The starting design is a 90-residue helical minibinder that rests its first two helices against loops and strands of its target, a DUF4348 domain-containing protein from Porphyromonas. All structures and binding effects described here are predicted by computation, not measured in a laboratory.

Target sequence: MRHFLFFGLFLSILFAACNKNNVEEFDLFMKQFNEDLSFQKSRVIFPLKYEGYDIETDSLMLQEIPEEEWEEVDLSWDPSYKTRETDAYDREIIERKDTTIVHFQGVNNGINLEAVFVCKEGKWFLLHLSDRSM

Starting binder sequence: SPEELVKMLENQMSSSIKKLAKQGSNDIETFIRKFAKLLVKYYKKQGVTDLELIREVSRELAKLLNKYIPLSEEEIEELIKQVEEFMKEQ

Modelled complex:
Amino acid sequence: MRHFLFFGLFLSILFAACNKNNVEEFDLFMKQFNEDLSFQKSRVIFPLKYEGYDIETDSLMLQEIPEEEWEEVDLSWDPSYKTRETDAYDREIIERKDTTIVHFQGVNNGINLEAVFVCKEGKWFLLHLSDRSM
Amino acid sequence: SPEELVKMLENQMSSSIKKLAKQGSNDIETFIRKFAKLLVKYYKKQGVTDLELIREVSRELAKLLNKYIPLSEEEIEELIKQVEEFMKEQ
């Protein structure tokens, strides 16, 4: 009984996995995501899981952002962002089978933003956004 | 030096101040309170405890960030008052 349920659950998870050979290129997706705000909204999974630092309580606040409260984001980056005079940040991309994590870390500033994208049917969608910036 | 601290905090806080400005543009009292709390967090992280230095740096930083949130002289004095009050809290 337990063995059968565990095996069935595992198979369900496997059905959600993206096939790498049929996945849109993340860099091209990211370019369009940042340049076309209507496209950006269409590629967010609502309600969006959001984690934000709240200075009033000095704590991390977890919330879900519904589609009607969506506000555009800018996740663009190129090497000049590391050395510009204000709001400089570096970018790290961690690729896994059906997720891609984009992390921005401030250079001598408090920027700390992480975006988690999931691949569904060969297309990338924003699943989770964490803003721990201070 | 006061000038070095102002420049450092301007660089460190500019993104956070822009975000606060978007969130609280219609409620200046809430913005002042949040800005004061953010300043206190940075002062404590840097080990800054001299209240005269804190007053000078807070005033100059508010003037430099006027382009994101214009504060009157009275609003800047309220900001400084709250920074001093919050610095005394645990």
């Amino acid at each position: 009984m337990r063995h059968f349920l565990f095996f069935g659950l595992f198979l369900s998870i496997l059905f959600a996995a993206c096939n790498k050979n049929n996945v849109e290129e993340f860099d091209l997706f990211m370019k369009q995501f940042n340049e076309d705000l209507s496209f950006q909204k269409s590629r967010v999974i609502f309600p969006l899981k959001y984690e934000g630092y709240d200075i009033e309580t000095d704590s991390l606040m977890l919330q879900e952002i519904p589609e009607e409260e969506w506000e555009e984001v800018d996740l663009s980056w190129d090497p000049s962002y590391k050395t510009r005079e204000t709001d400089a940040y570096d970018r790290e991309i961690i690729e896994r089978k059906d997720t891609t994590i984009v992390h921005f870390q401030g250079v001598n500033n408090g920027i700390n933003l992480e975006a988690v994208f999931v691949c569904k049917e060969g297309k990338w969608f924003l699943l989770h956004l964490s803003d721990r910036s201070m | 030096s006061p000038e070095e601290l102002v420049k450092m905090l301007e660089n460190q806080m500019s993104s956070s101040i822009k975000k606060l400005a978007k969130q609280g543009s219609n409620d200046i009292e809430t913005f002042i309170r949040k800005f004061a709390k953010l300043l206190v967090k940075y002062y404590k992280k840097q080990g800054v405890t001299d209240l005269e230095l804190i007053r000078e740096v807070s005033r100059e930083l508010a003037k430099l960030l006027n382009k994101y949130i214009p504060l009157s002289e009275e609003e800047i004095e309220e900001l400084i008052k709250q920074v001093e009050e919050f610095m005394k809290e645990q």

On binder helix 1, Gln12 lies against the target's Asn109 and Gly110. Ser14, Ser15 and Lys18 gather around target Asp87, Ser16 reaches target Met134, and Lys19 pairs with target Asp131. On helix 2, Arg33, Lys34, Lys37, Leu38 and Lys41 face the target's Ile55, Glu56 and Asp58, while Tyr42 meets target Met134.

All mutations are in the binder. Each variant is built from and compared with the template, meaning the best design so far.

What happens with K18F in helix 1 and Y42K in helix 2?

Result: The pair is predicted to diminish binding sharply. Phenylalanine cannot reproduce Lys18's salt bridge with target Asp87. Lysine removes the Tyr42 ring, which rests on target Met134 and hydrogen-bonds to its backbone. Either loss could matter, but the variant cannot be placed reliably, so its new contacts are unknown.

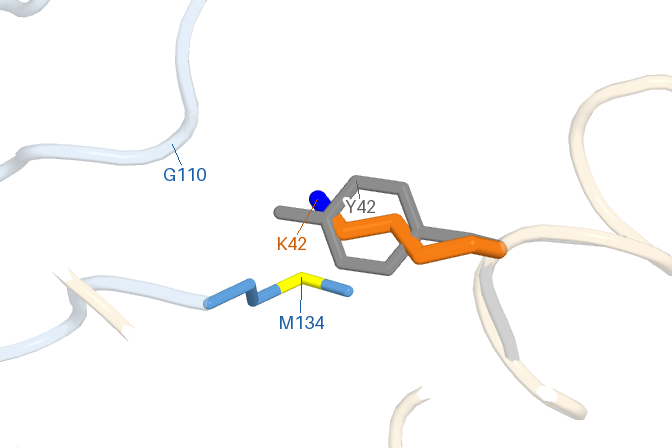
Y42K near target Gly110 and Met134, overlaid on the template's pose, with the old side chain gray, the new one orange and target residues blue. Throughout, dashed lines are the polar contacts of just the one model drawn; a bond that most other predictions lack is treated as absent in the text.

How do S14K and S16P in helix 1 fare alongside the loop mutation S25G and Y42F?

Result: This variant is predicted to bind far more weakly, with no dependable pose. Ser14 hydrogen-bonds to target Asp87, and Ser16 and Tyr42 to the backbone of target Met134, whereas Ser25 has no lasting contact. The mutations remove those hydroxyl groups, and proline may also distort the helix.

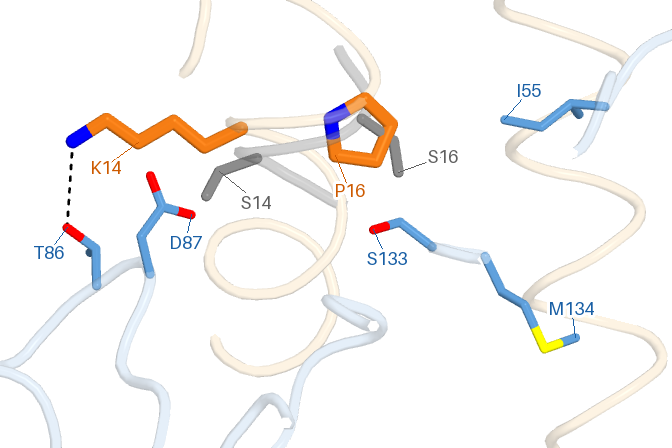
S14K and S16P with target Ile55, Thr86, Asp87, Ser133 and Met134.

What follows from Q12M in helix 1 with K37Q in helix 2?

Result: The predicted effect is strongly negative. Gln12 leans on target Asn109 and shares a backbone hydrogen bond with Gly110, a polar setting that may suit methionine less. Glutamine at 37 lacks the charge for Lys37's salt bridge with target Glu56. The variant's position is too uncertain to check either idea.

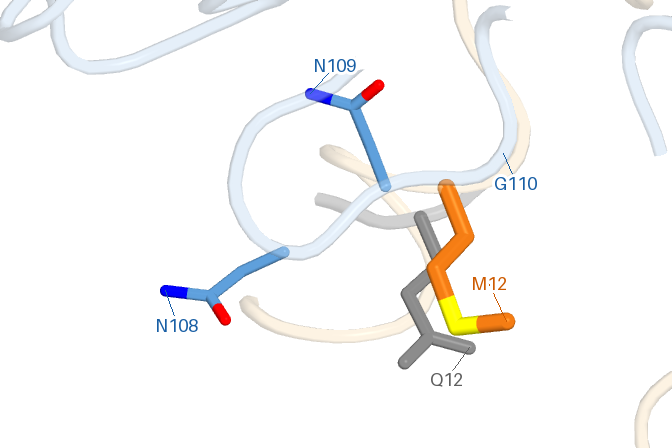
Q12M beside target Asn108, Asn109 and Gly110.

What about N11S in helix 1, plus R33Y, L38V and K45D in helix 2?

Result: The set is computed to be highly unfavorable, and no clear binding mode emerges. Asn11 only grazes the target's loops, and Lys45 has no regular partner. Likelier costs are losing Arg33's salt bridge with target Glu56, shortening Leu38 where it meets target Ile55, and adding negative charge toward an acidic target.

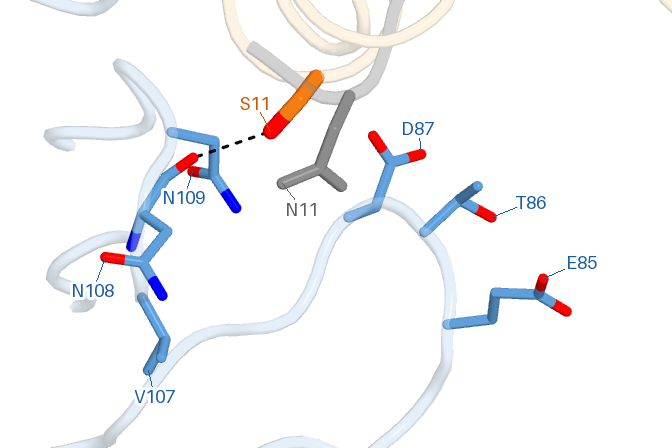
N11S among target Glu85, Thr86, Asp87, Val107, Asn108 and Asn109.

How does the binder respond to Q12Y, K34R, L38M and K41H?

Result: It is predicted to bind more weakly. Arginine and methionine preserve the character of Lys34 and Leu38, both neighbors of target Ile55. However, tyrosine adds bulk by target Asn109, and the shorter, mostly neutral histidine is unlikely to keep Lys41's salt bridge with target Asp58. Without a trustworthy pose, the cause stays open.

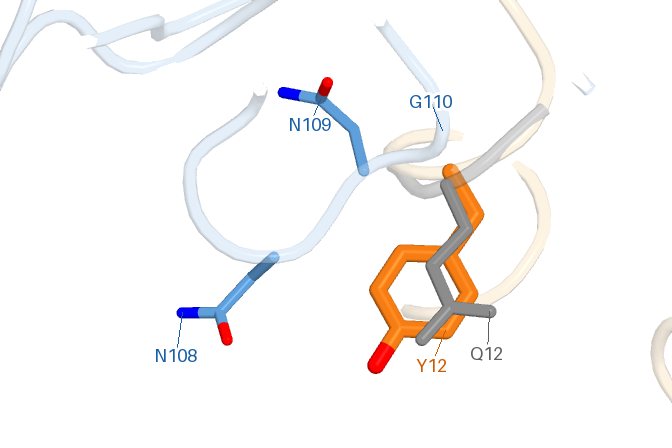
Q12Y next to target Asn108, Asn109 and Gly110.

What do K34A and Y42F do together in helix 2?

Result: They are predicted to diminish binding. Alanine removes most of the Lys34 chain that lies across target Ile55 and Glu56. Phenylalanine keeps Tyr42's ring but lacks the hydroxyl for bonding to the backbone of target Met134. Both losses are plausible causes, though the variant's placement is unresolved.

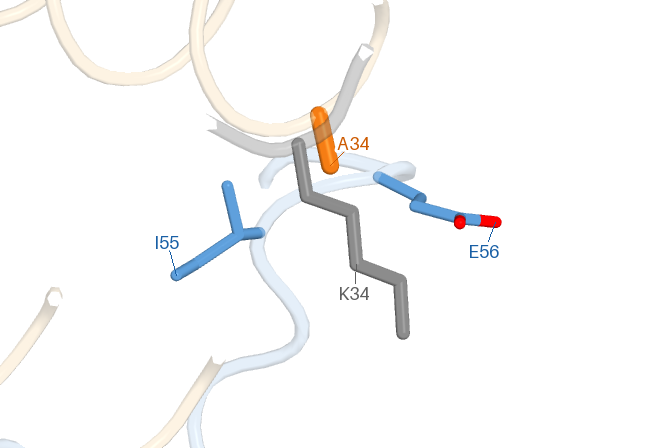
K34A with target Ile55 and Glu56.

How does R33S combine with K45E?

Result: The predicted effect is large and negative, and the pose is uncertain. Serine cannot replace Arg33's salt bridge with target Glu56. Although Lys45 has no stable contact, glutamate reverses its charge, so helix 2 probably becomes less attractive to the acidic surface opposite.

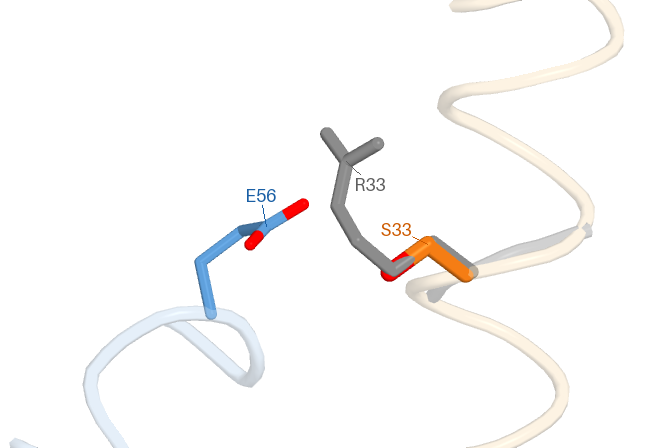
R33S near target Glu56, overlaid on the template's pose.

What if helix 2 takes R33Q, K34E, L38F and K41D at once?

Result: The variant is predicted to bind much more weakly and finds no convincing fit. Arg33 and Lys41 can no longer pair with target Glu56 and Asp58, and the new acids at 34 and 41 would likely repel those residues. Phenylalanine may also crowd target Ile55, where Leu38 sits.

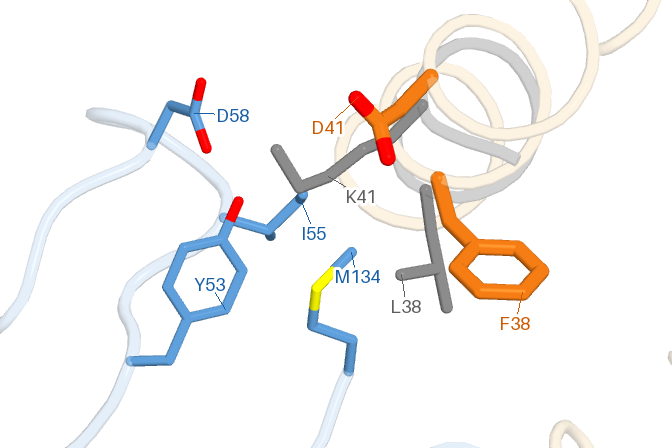
K41D and L38F with target Tyr53, Ile55, Asp58 and Met134, overlaid on the template's pose.

What comes of S16G in helix 1 and K37H in helix 2?

Result: The pair is predicted to boost binding, and this variant becomes the template. Gly16 gives up serine's hydrogen bond and only brushes target Met134. His37 trades lysine's salt bridge and hydrogen bond with target Glu56 for packing against Ile55 and Glu56. Meanwhile, binder Lys19 gains a hydrogen bond to the backbone of target Ser133, and Arg33 settles against Glu56. A closer fit may outweigh the lost bonds, though neither mutation is tested alone.

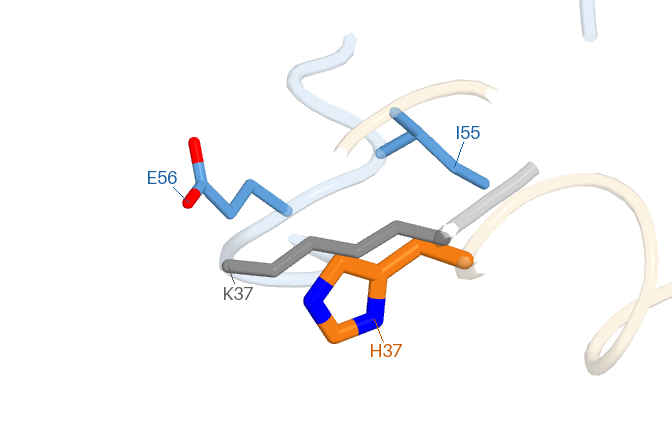
K37H beside target Ile55 and Glu56.

What is the effect of S15F in helix 1 with L65F in helix 3?

Result: The variant is predicted to bind more tightly, so both mutations enter the template. Phe15 keeps serine's backbone hydrogen bond to target Asp87 and its contact with Ile111, and now also presses against Asp87 and Ser133. The ring seems to cover surface that serine leaves open. Position 65 has no persistent target contact before or after, although an indirect contribution is possible.

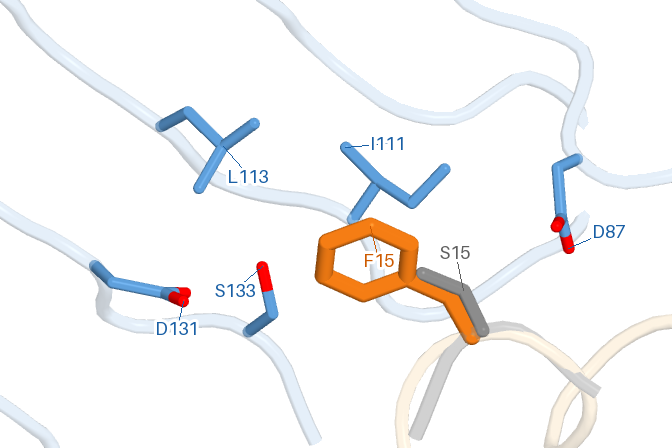
S15F among target Asp87, Ile111, Leu113, Asp131 and Ser133.

How do G24N, K45M, K63E and E75D, one in each helix, work out?

Result: The set is computed to be favorable and is carried into the template. Unlike lysine, Met45 nestles against target Met134, a natural pairing of flexible, nonpolar side chains. Binder Lys34 also gains a salt bridge with target Asp54. Positions 24, 63 and 75 form no lasting target contacts, so Met45 is the most direct explanation, but its share is not isolated.

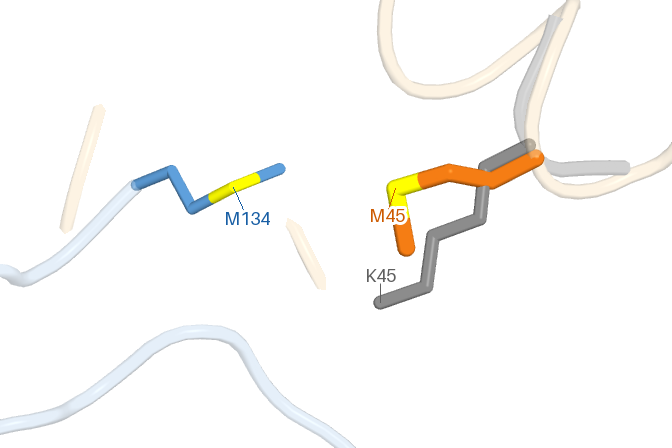
K45M with target Met134.

What happens when K19L is paired with K41R?

Result: This is predicted to diminish binding greatly, leaving the pose undetermined. Leucine can make neither Lys19's salt bridge with target Asp131 nor its hydrogen bond to Ser133. Arginine keeps the charge that Lys41 offers target Asp58, but its broader tip may fit differently against Ile55 and Met134.

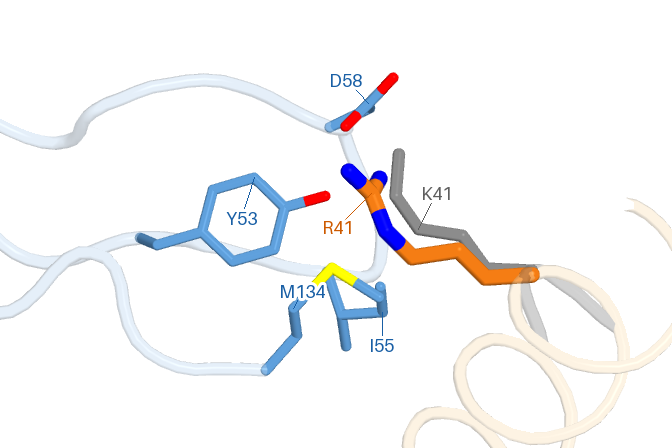
K41R with target Tyr53, Ile55, Asp58 and Met134, overlaid on the template's pose.

How does the template take Q12F, G16R, K19F and K34L?

Result: The combination is computed to be very unfavorable, with no reliable placement. Nonpolar residues at 19 and 34 cannot form the salt bridges with target Asp131 and Asp54. Phenylalanine at 12 adds bulk beside target Asn109, and arginine may struggle to fit where Gly16 skims target Met134.

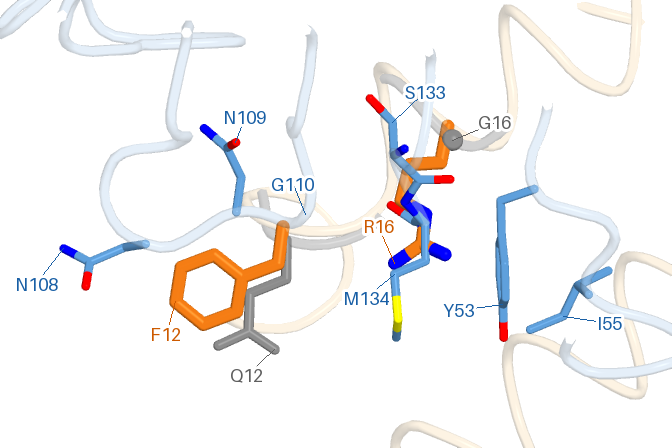
Q12F and G16R near target Asn109, Gly110, Ser133 and Met134, overlaid on the template's pose.

What do the neighboring mutations R33K and K34P bring about?

Result: The variant is predicted to bind far more weakly. The binder shifts, and neither new residue keeps a consistent hold on the target. Arg33's pairing with target Glu56 is gone, as are Lys34's contacts with Asp54 and Ile55. Proline may disrupt helix 2, so this does not show that lysine alone would be unsuitable at 33.

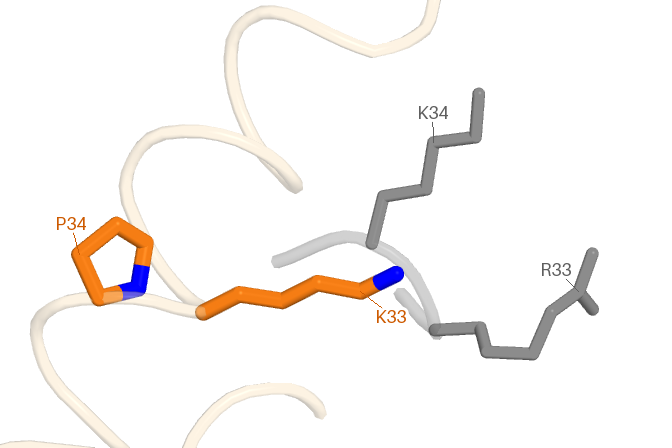
K34P and R33K, with the old binder overlaid on the new pose and no target residue close enough to draw.

What about M8Y and F15A, both in helix 1?

Result: The predicted effect is markedly negative. Ala15 still touches target Ile111 but loses Phe15's packing with Asp87 and Ser133 and the backbone hydrogen bond to Asp87. Binder Tyr42 loses its hydrogen bond to target Met134, while Gly16 gains a backbone bond there and Lys34 gains contact with target Glu56. Position 8 has no firm target contact as either residue, which points to the missing ring as the likelier cause.

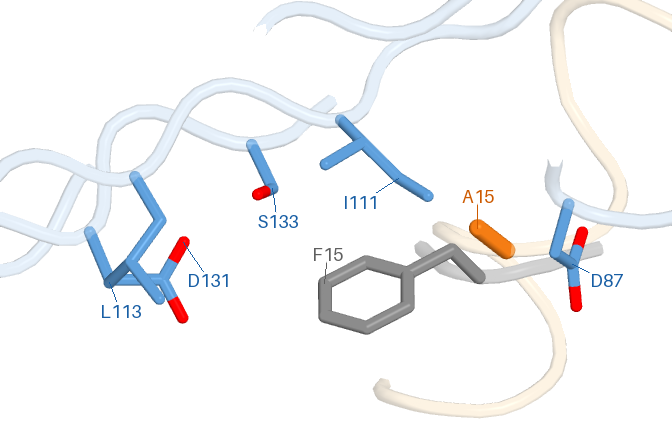
F15A with target Asp87, Ile111, Leu113, Asp131 and Ser133.

How do F15L, K19E, R33I and Y42F fare together?

Result: They are predicted to diminish binding severely, and the binder's position is unclear. Leucine offers target Ile111 and Ser133 less surface than Phe15, and glutamate at 19 likely repels target Asp131. The other mutations remove Arg33's charge by target Glu56 and Tyr42's hydroxyl by Met134. Their separate effects are unknown.

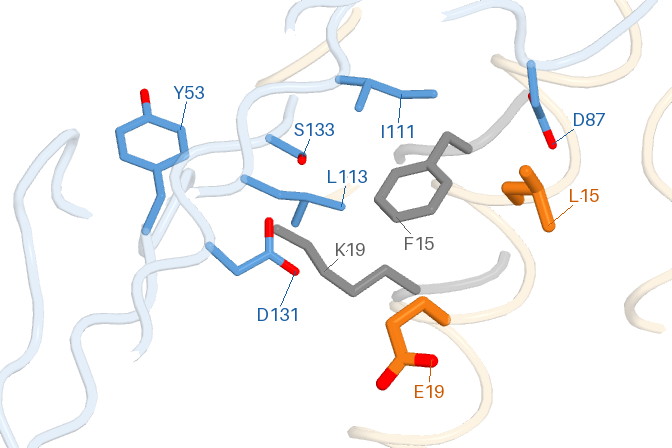
F15L and K19E near target Asp87, Ile111, Asp131 and Ser133, overlaid on the template's pose.

What happens if F15S and H37K restore the starting residues at those positions?

Result: The variant is predicted to bind much more weakly. Ser15 retains only the contact with target Ile111. Lys37 hydrogen-bonds to the backbone of target Glu56 but neither packs like His37 nor recovers its original salt bridge. Binder Lys41 also loses touch with target Ile55. This fits a role for both rings without separating them.

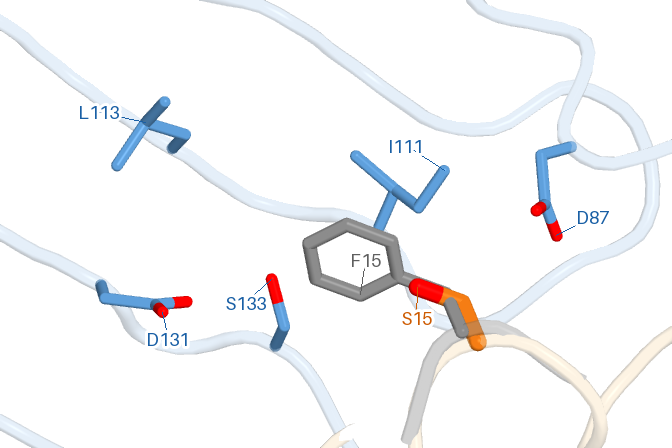
F15S with target Asp87, Ile111, Leu113, Asp131 and Ser133.

The best design overall carries S15F, S16G, G24N, K37H, K45M, K63E, L65F and E75D. It is predicted to bind far more tightly than the starting design, and its interface is modelled with confidence.

Final binder sequence: SPEELVKMLENQMSFGIKKLAKQNSNDIETFIRKFAHLLVKYYKMQGVTDLELIREVSRELAELFNKYIPLSEEDIEELIKQVEEFMKEQ

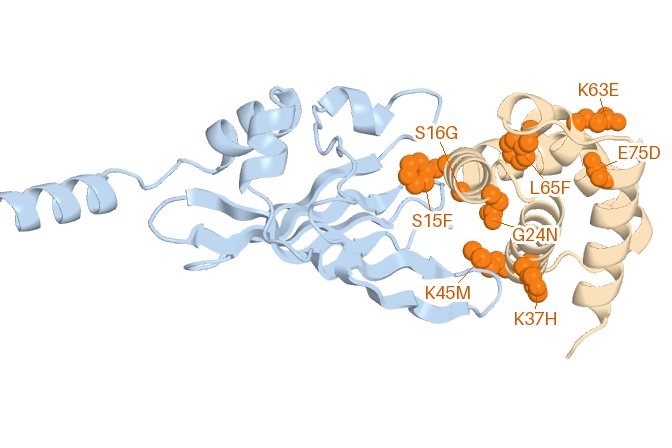
The final complex, with the target pale blue, the binder pale orange and side chains that differ from the start as orange spheres.

For this target, the predictions favor close packing bordered by positive charge. On binder helix 1, they favor an aromatic ring at 15 against target Asp87, Ile111 and Ser133, with tiny glycine beside it at 16. Polar Asn11 and Gln12 meet the target's Asn108 to Gly110 loop, and Ser14 hydrogen-bonds to Asp87. On helix 2, His37, Leu38 and the chain of Lys41 cover target Ile55, while Leu38, Lys41, Tyr42 and Met45 surround target Met134, with the tyrosine also bonding to its backbone. Binder Lys18, Lys19, Arg33, Lys34 and Lys41 pair with target Asp87, Asp131, Glu56, Asp54 and Asp58, respectively.

The predictions argue against neutralizing or reversing those charges, shrinking residue 15, dropping the hydroxyl at 42, putting large nonpolar groups at 12, or placing proline in either contact helix. Because every variant combines mutations, these preferences remain inferences about individual positions.